Side-chain replacements in a minibinder for a PTS dihydroxyacetone transporter

A lone histidine sits among leucines and polar side chains at a mostly helical site on the target, a PTS dihydroxyacetone transporter protein from Bacillota. A 91-residue minibinder lays two helices across this surface. All structures and binding outcomes here come from computation, not measurement.

Target sequence: MENNELSAFEIISNVGAAKSQYMEIINKCENKDFDLLEEMFEEADNYLVQGHKKHMELVQMEASGDPLNISLLLIHAEDQLMNAELVKILAQKFMHLYKEAL

Starting binder: GIKDEIREKLAELRGIAEFLIETHEGSDARFEELMEAKKEAKESGEGIGRVIALAERALVAYVKTSKKQEAARARAFELAEEVDELARRLA

Computed backbone of the complex, before any changes:
Amino acid sequence: MENNELSAFEIISNVGAAKSQYMEIINKCENKDFDLLEEMFEEADNYLVQGHKKHMELVQMEASGDPLNISLLLIHAEDQLMNAELVKILAQKFMHLYKEAL
Amino acid sequence: GIKDEIREKLAELRGIAEFLIETHEGSDARFEELMEAKKEAKESGEGIGRVIALAERALVAYVKTSKKQEAARARAFELAEEVDELARRLA
Repeated sequence: MENNELSAFEIISNVGAAKSQYMEIINKCENKDFDLLEEMFEEADNYLVQGHKKHMELVQMEASGDPLNISLLLIHAEDQLMNAELVKILAQKFMHLYKEAL
Repeated sequence: GIKDEIREKLAELRGIAEFLIETHEGSDARFEELMEAKKEAKESGEGIGRVIALAERALVAYVKTSKKQEAARARAFELAEEVDELARRLA
């Protein structure tokens, strides 16, 4: 009966996969290896979308009048979503600048 | 020159990304340990003291890590803006 914990772990897992992939993109850009970067970015973005989808389910639950059980794990998952969005922006910036200006 | 300045700032941004990933992985391990302890306590009826201890450690670590991540994110936004300004000078 710990669906909030399962949801938090699903967010954390997907977000972790996204951040790892975005970081690999950054490393490849620095090595001037632009092979398959668009596909890698789309794969990472799909992981991030899955994390956001699970988060939206929690928001919808609270909006429908079913209060959430807030936990340290859920708060941690929220912070990791924020960090993943930042790493995504950085990966985009690396792809653009290293491929087109540097 | 401008390109070297951009590369320097991008290198700092990569370091911030690495920091966020590293702290994410460390925090994940702590929460996994806590969740496993909760499962074992529920199944055995014992071990609530360990669950409480792990929750307290997770809270303390969360607060400390959150402050560092907030500072890192703020620096990253500042650097990203500086990079954008430099890149416009190349165009």

Each candidate is made from the best design so far, called the reference, and compared with it. Positions always belong to the binder, while residue names such as H76 belong to the target unless marked otherwise.

Q: On the binder's first helix, leucine at position 10 rests against F94, L97 and Y98, and serine at position 27 grazes H76. Does predicted binding rise after L to W at position 10 and S to T at position 27?

A: No, it falls sharply. Tryptophan keeps F94 but trades L97 and Y98 for I26 and L90, while threonine meets H76. The large ring may fit poorly, though neither replacement is tested alone.

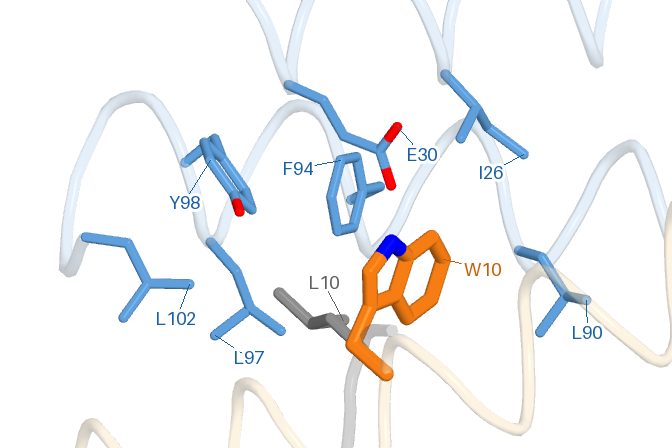
L to W at position 10 near I26, L90, F94, L97 and Y98, with the old side chain gray, the new one orange and target residues blue. The close-ups each come from a single predicted structure, whose polar contacts are dashed; the description keeps to bonds found in a majority of the models.

Q: What is your best estimate of whether L to E at position 10, replacing that same leucine alone, strengthens, weakens or preserves binding?

A: It weakens binding greatly, by this estimate. Glutamate retains only F94. A charged group is probably costly to bury in this hydrophobic patch.

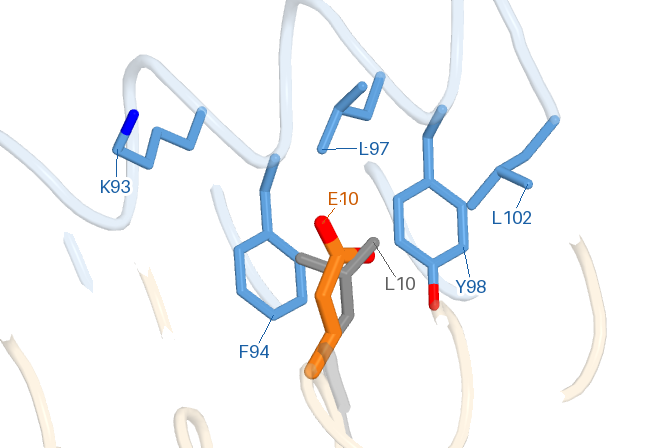
L to E at position 10, beside F94, L97 and Y98.

Q: Along the first helix, binder R14 touches M23 and I26 and forms a salt bridge with E30, binder E18 touches M23, and binder I21 touches K19 and M23. Do R to M at position 14, E to D at position 18 and I to Y at position 21 give better predicted affinity than the reference has?

A: No, much poorer predicted affinity. Methionine keeps M23 and I26 but loses E30, aspartate scarcely reaches M23, and tyrosine shifts to S20. Both the missing salt bridge and looser packing around M23 may contribute.

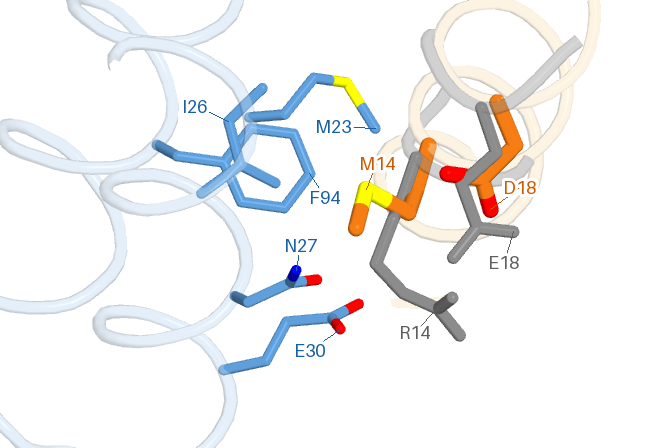
R to M at position 14 and E to D at position 18, near M23, I26 and E30.

Q: Binder L10 meets F94, L97 and Y98, while binder F31, farther along the helix, covers L72, L73 and H76. Does modelled binding rise after L to F at position 10 and F to W at position 31?

A: No, it falls. Phenylalanine exchanges L97 for K93, and tryptophan keeps the old partners while adding a hydrogen bond to H76. Binder K3 and L20 lose contacts, suggesting that the added bulk shifts the helix.

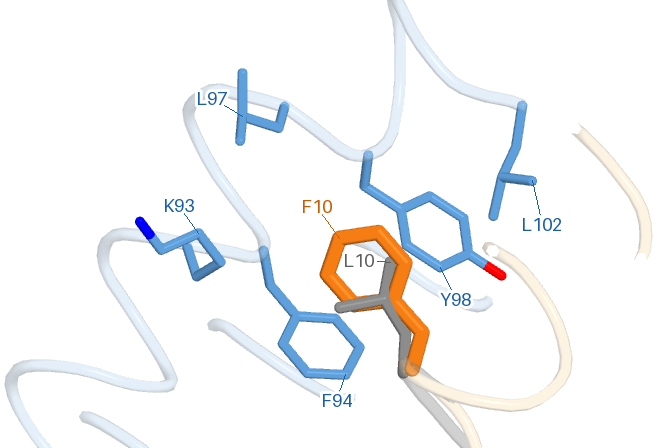
L to F at position 10, among K93, F94, L97 and Y98.

Q: Toward opposite ends of the first helix, binder K3 touches L102 and binder M35 touches E5 and F9. Would you estimate that K to L at position 3 and M to K at position 35 strengthen, weaken or preserve binding?

A: They preserve it, by this estimate. Leucine still meets L102 and lysine still meets F9. Lysine's long hydrocarbon stem can plausibly stand in for methionine.

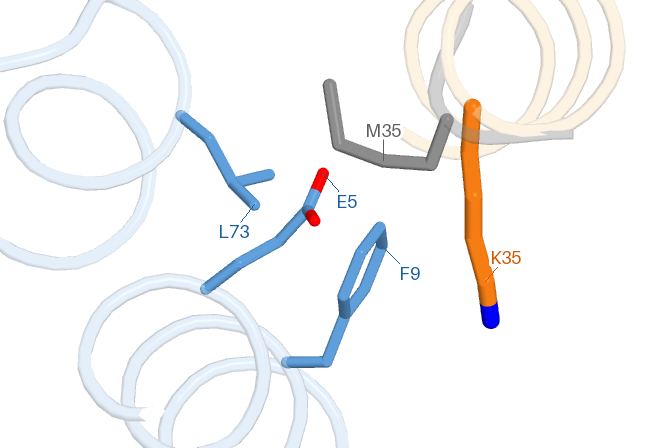
M to K at position 35, with E5, F9 and L73.

Q: Binder L13 lies against L90, and binder V83, on the second helix, only brushes K93 and L97. Do L to K at position 13 and V to T at position 83 improve computed affinity over the reference?

A: No, computed affinity is poorer. Lysine keeps L90 and threonine meets L97, but binder F77 loses L86. Both replacements bring polar groups near leucines, which may explain the cost.

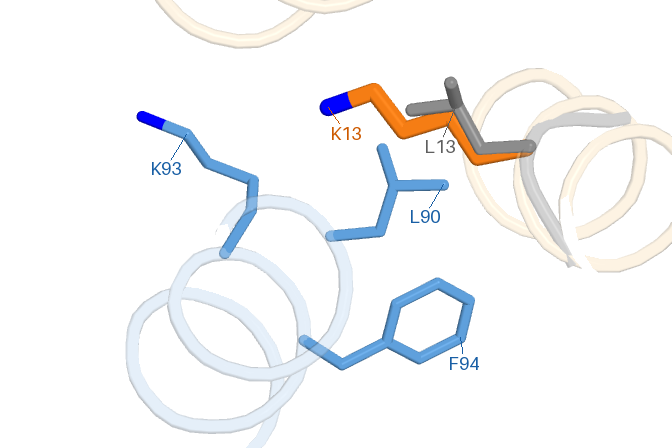
L to K at position 13, near L90, K93 and F94.

Q: Binder S27 grazes H76, binder F31 covers L72, L73 and H76, and binder A80, on the second helix, hardly reaches K93. Does predicted binding rise after S to L at position 27, F to D at position 31 and A to L at position 80?

A: Yes, it rises, and all three replacements enter the reference. Leucine at position 27 settles against H76, and leucine at position 80 against L90 and K93. Aspartate keeps only L73. The leucines probably fill vacant space well enough to outweigh the lost ring.

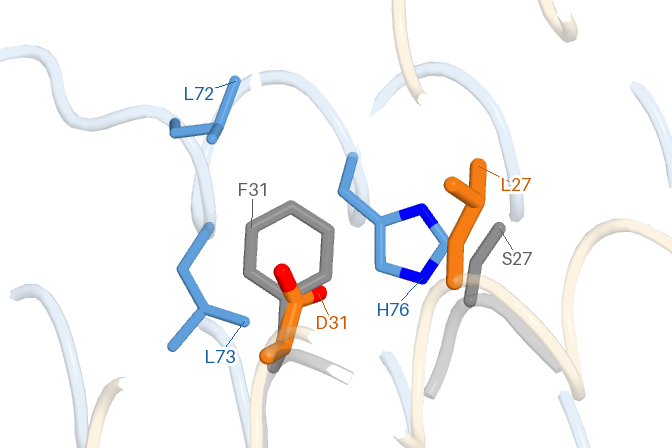
F to D at position 31 and S to L at position 27, facing L72, L73 and H76.

Q: Binder D31 now touches L73, and its neighbour, binder E32, has no lasting target contact. What is your estimate for D to F at position 31 with E to M at position 32: stronger, weaker or unchanged binding?

A: Stronger, by this estimate, and both are carried forward. The ring again spans L72, L73 and H76, and methionine reaches F9. Exchanging two acids for nonpolar side chains likely suits this hydrophobic stretch, though their separate shares are unknown.

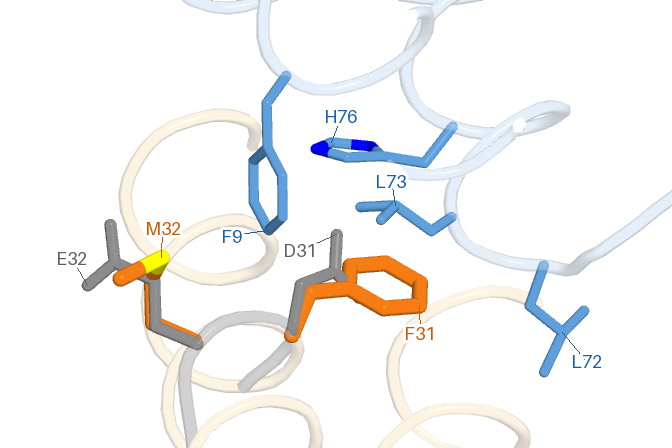
D to F at position 31 and E to M at position 32, with F9, L72, L73 and H76.

Q: Midway along the first helix, binder H24 hydrogen bonds to K19 and N83 and leans on Q80 and N83. Does H to D at position 24 give better predicted affinity than the reference has?

A: Yes, better predicted affinity, and this candidate becomes the reference. Aspartate forms a salt bridge with K19 while keeping the Q80 contact and the hydrogen bond to N83. Pairing a negative charge with the lysine is the likely benefit.

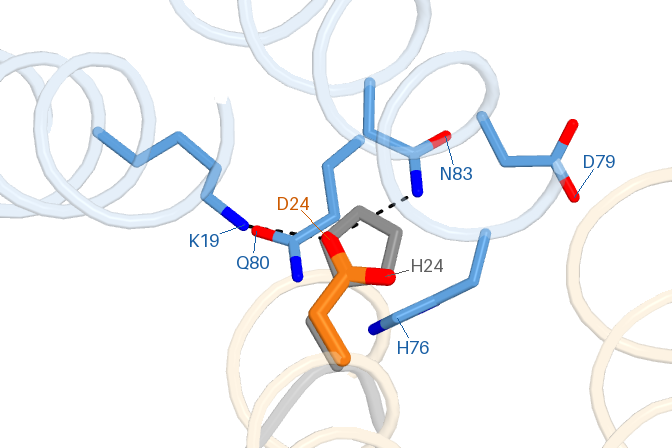
H to D at position 24, among K19, Q80 and N83.

Q: Binder L13 touches L90 and binder E18 touches M23. On the second helix, binder Y62 lies on L72, I75 and H76 and hydrogen bonds to D79. Does computed binding rise after L to Q at position 13, E to P at position 18 and Y to D at position 62?

A: No, it falls steeply. Glutamine moves to F94, proline stays on M23, and the new aspartate sits near D79 without the ring's contacts. Binder D24 also loses its salt bridge. Charge repulsion and proline's tendency to distort helices are both plausible causes.

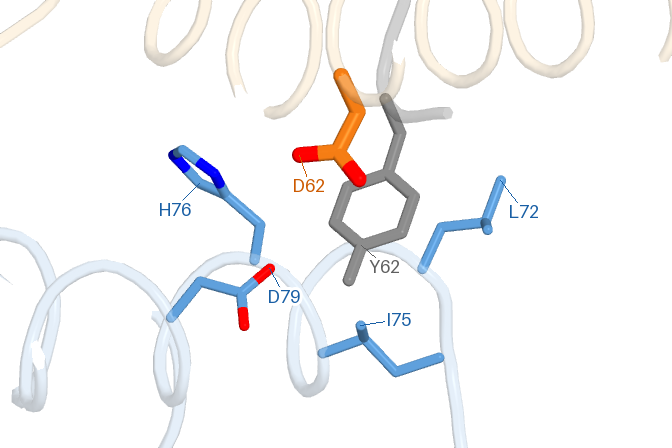
Y to D at position 62, near L72, I75, H76 and D79.

Q: Binder E18 rests on M23, and binder F77, on the second helix, rests on L86. Would you expect E to L at position 18 and F to Y at position 77 to strengthen, weaken or preserve binding?

A: They preserve it, by this estimate, so the reference stands. Each keeps its partner, suggesting that neither the lost charge nor the added hydroxyl matters much.

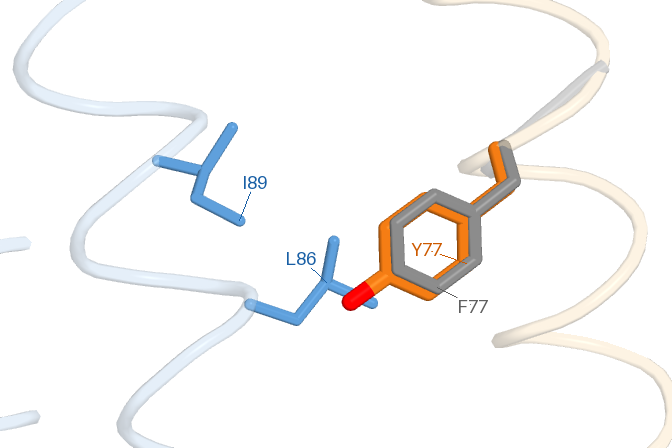
F to Y at position 77, beside L86 and I89.

Q: Binder R14 lies across M23 and I26 and pairs with E30, while binder D28 hydrogen bonds to H76 and Q80. Do R to K at position 14 and D to Q at position 28 give better modelled affinity than the reference has?

A: No, about equal modelled affinity. Lysine keeps the packing and salt bridge and hydrogen bonds to N27. Glutamine touches I12 and bonds to Q80, with a backbone hydrogen bond linking it to H76. Conserving the charge and polar links appears sufficient.

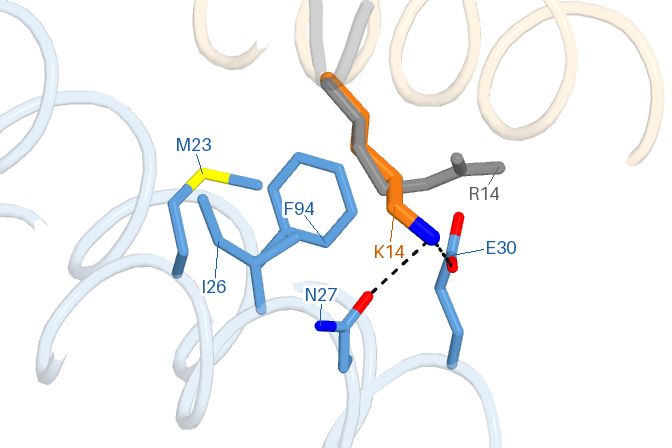
R to K at position 14, with M23, I26, N27 and E30.

Q: Near the binder's two termini, its R7 skims Y98 and L102, and its L90 skims A101. Does predicted binding rise after R to Y at position 7 and L to I at position 90?

A: No, it stays flat. Both new side chains sit more firmly against those same partners, but contacts at this edge seem to add little.

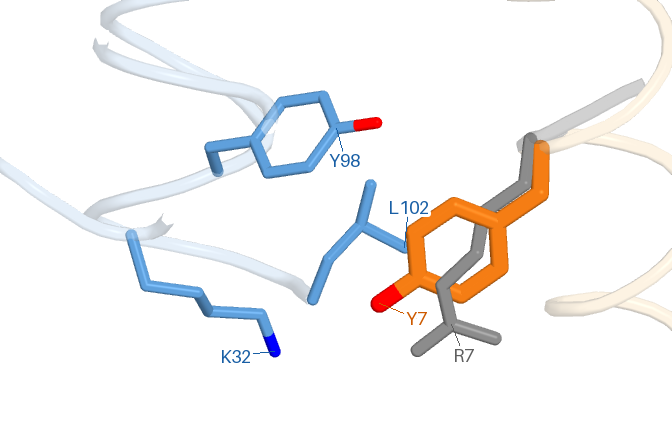
R to Y at position 7, near K32, Y98 and L102.

Q: Binder D24 pairs with K19, touches Q80 and hydrogen bonds to N83. By your best estimate, does D to Y at position 24 strengthen, weaken or preserve binding?

A: It weakens binding greatly, by this estimate. Tyrosine presses against H76, D79, Q80 and N83 but makes neither the salt bridge nor the hydrogen bond. Broader contact apparently cannot replace the polar links that aspartate, and histidine before it, provide.

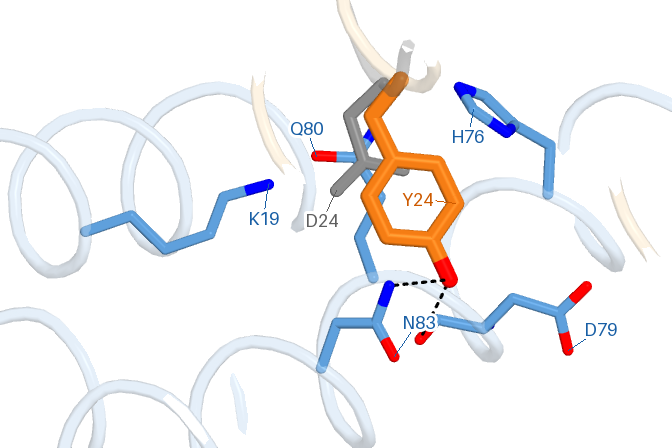
D to Y at position 24, among K19, H76, D79, Q80 and N83.

Q: Binder L10 meets F94, L97 and Y98, binder A17 lightly brushes M23, V87 and L90, and binder F77 meets L86. Do L to A at position 10, A to T at position 17 and F to Y at position 77 improve predicted affinity over the reference?

A: No, predicted affinity is about equal. Alanine keeps only F94, threonine engages M23, I26 and V87, and tyrosine stays on L86. Binder I6 and L13 pick up L97 and F94, respectively. The new packing may offset the smaller side chain at position 10, which brings neither charge nor crowding.

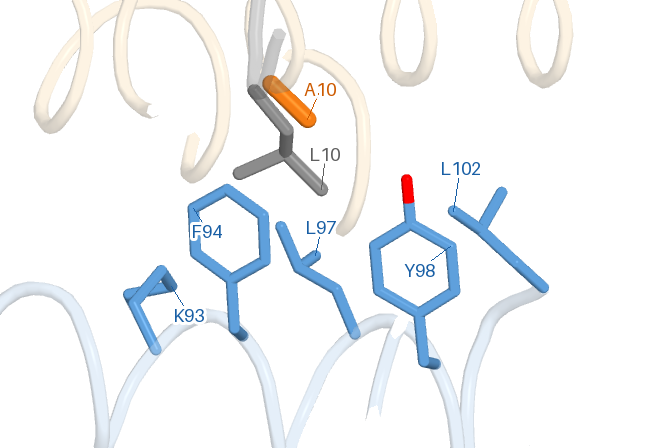
L to A at position 10, facing F94, L97 and Y98.

Q: On the second helix, binder R73 lies along M82 and L86 and hydrogen bonds to N83. Does modelled binding rise after R to Y at position 73?

A: No, it stays flat. Tyrosine keeps L86 and the N83 bond and adds hydrogen bonds to the backbone of M82 and N83. Binder A76 and F77 lose L86, perhaps cancelling any gain.

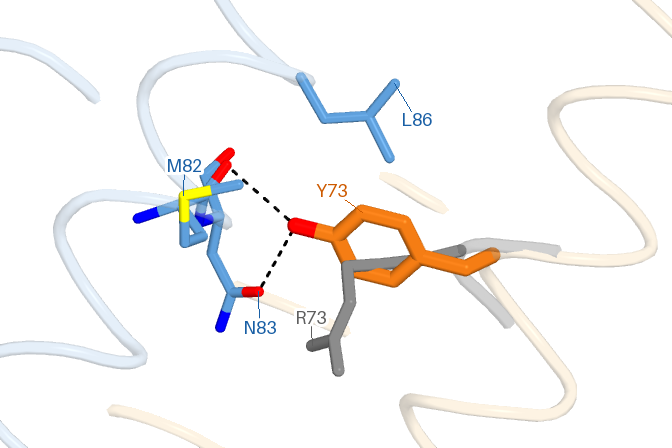
R to Y at position 73, beside M82, N83 and L86.

Q: Binder K3 touches L102, binder M35 touches E5 and F9, and binder R73 engages M82, N83 and L86. Would you estimate that K to Q at position 3, M to I at position 35 and R to M at position 73 strengthen, weaken or preserve binding?

A: They preserve it, by this estimate. Glutamine keeps L102 and bonds to the backbone of A101, isoleucine keeps F9, and methionine keeps L86. These positions seem tolerant so long as some packing remains.

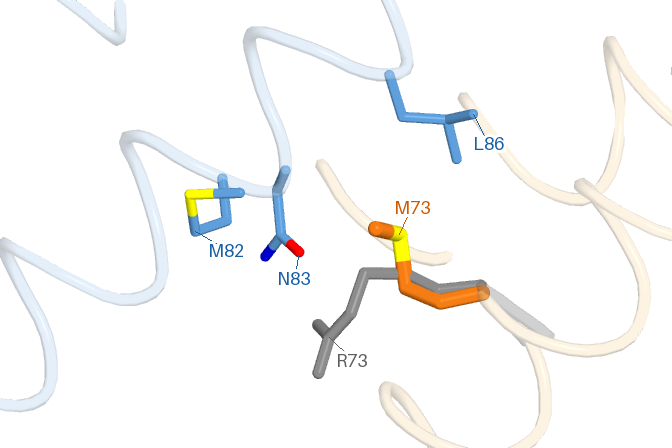
R to M at position 73, with M82, N83 and L86.

The best design overall is the reference formed by H to D at position 24. It also carries S to L at position 27, E to M at position 32 and A to L at position 80, with phenylalanine restored at position 31. Its predicted binding is far better than the starting binder's, and its interface is modelled with confidence.

Final binder: GIKDEIREKLAELRGIAEFLIETDEGLDARFMELMEAKKEAKESGEGIGRVIALAERALVAYVKTSKKQEAARARAFELLEEVDELARRLA

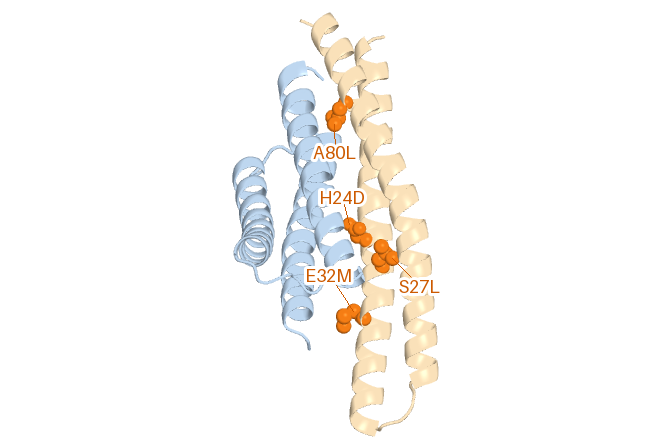
The final complex, with the target pale blue, the binder pale orange and side chains that differ from the start as orange spheres.

The predictions favor a polar centre flanked by hydrophobic packing. The clearest preference is for aspartate at position 24, facing K19 and N83. On one side, they favor leucine, phenylalanine and methionine at positions 27, 31 and 32 and tyrosine at position 62, together covering F9, L72, L73 and H76. On the other, they favor leucines at positions 10, 13 and 80 around L90 and F94, and arginine or lysine at position 14 opposite E30. Apart from positions 10 and 24, these preferences rest on combined replacements.

Positions 3, 7, 35, 73 and 77 appear more forgiving. The predictions argue against an acid at position 10 or tyrosine at position 24 and, less directly, against large rings at positions 10 and 21, polar side chains at position 13, proline within the first helix, and an acid at position 62 facing D79.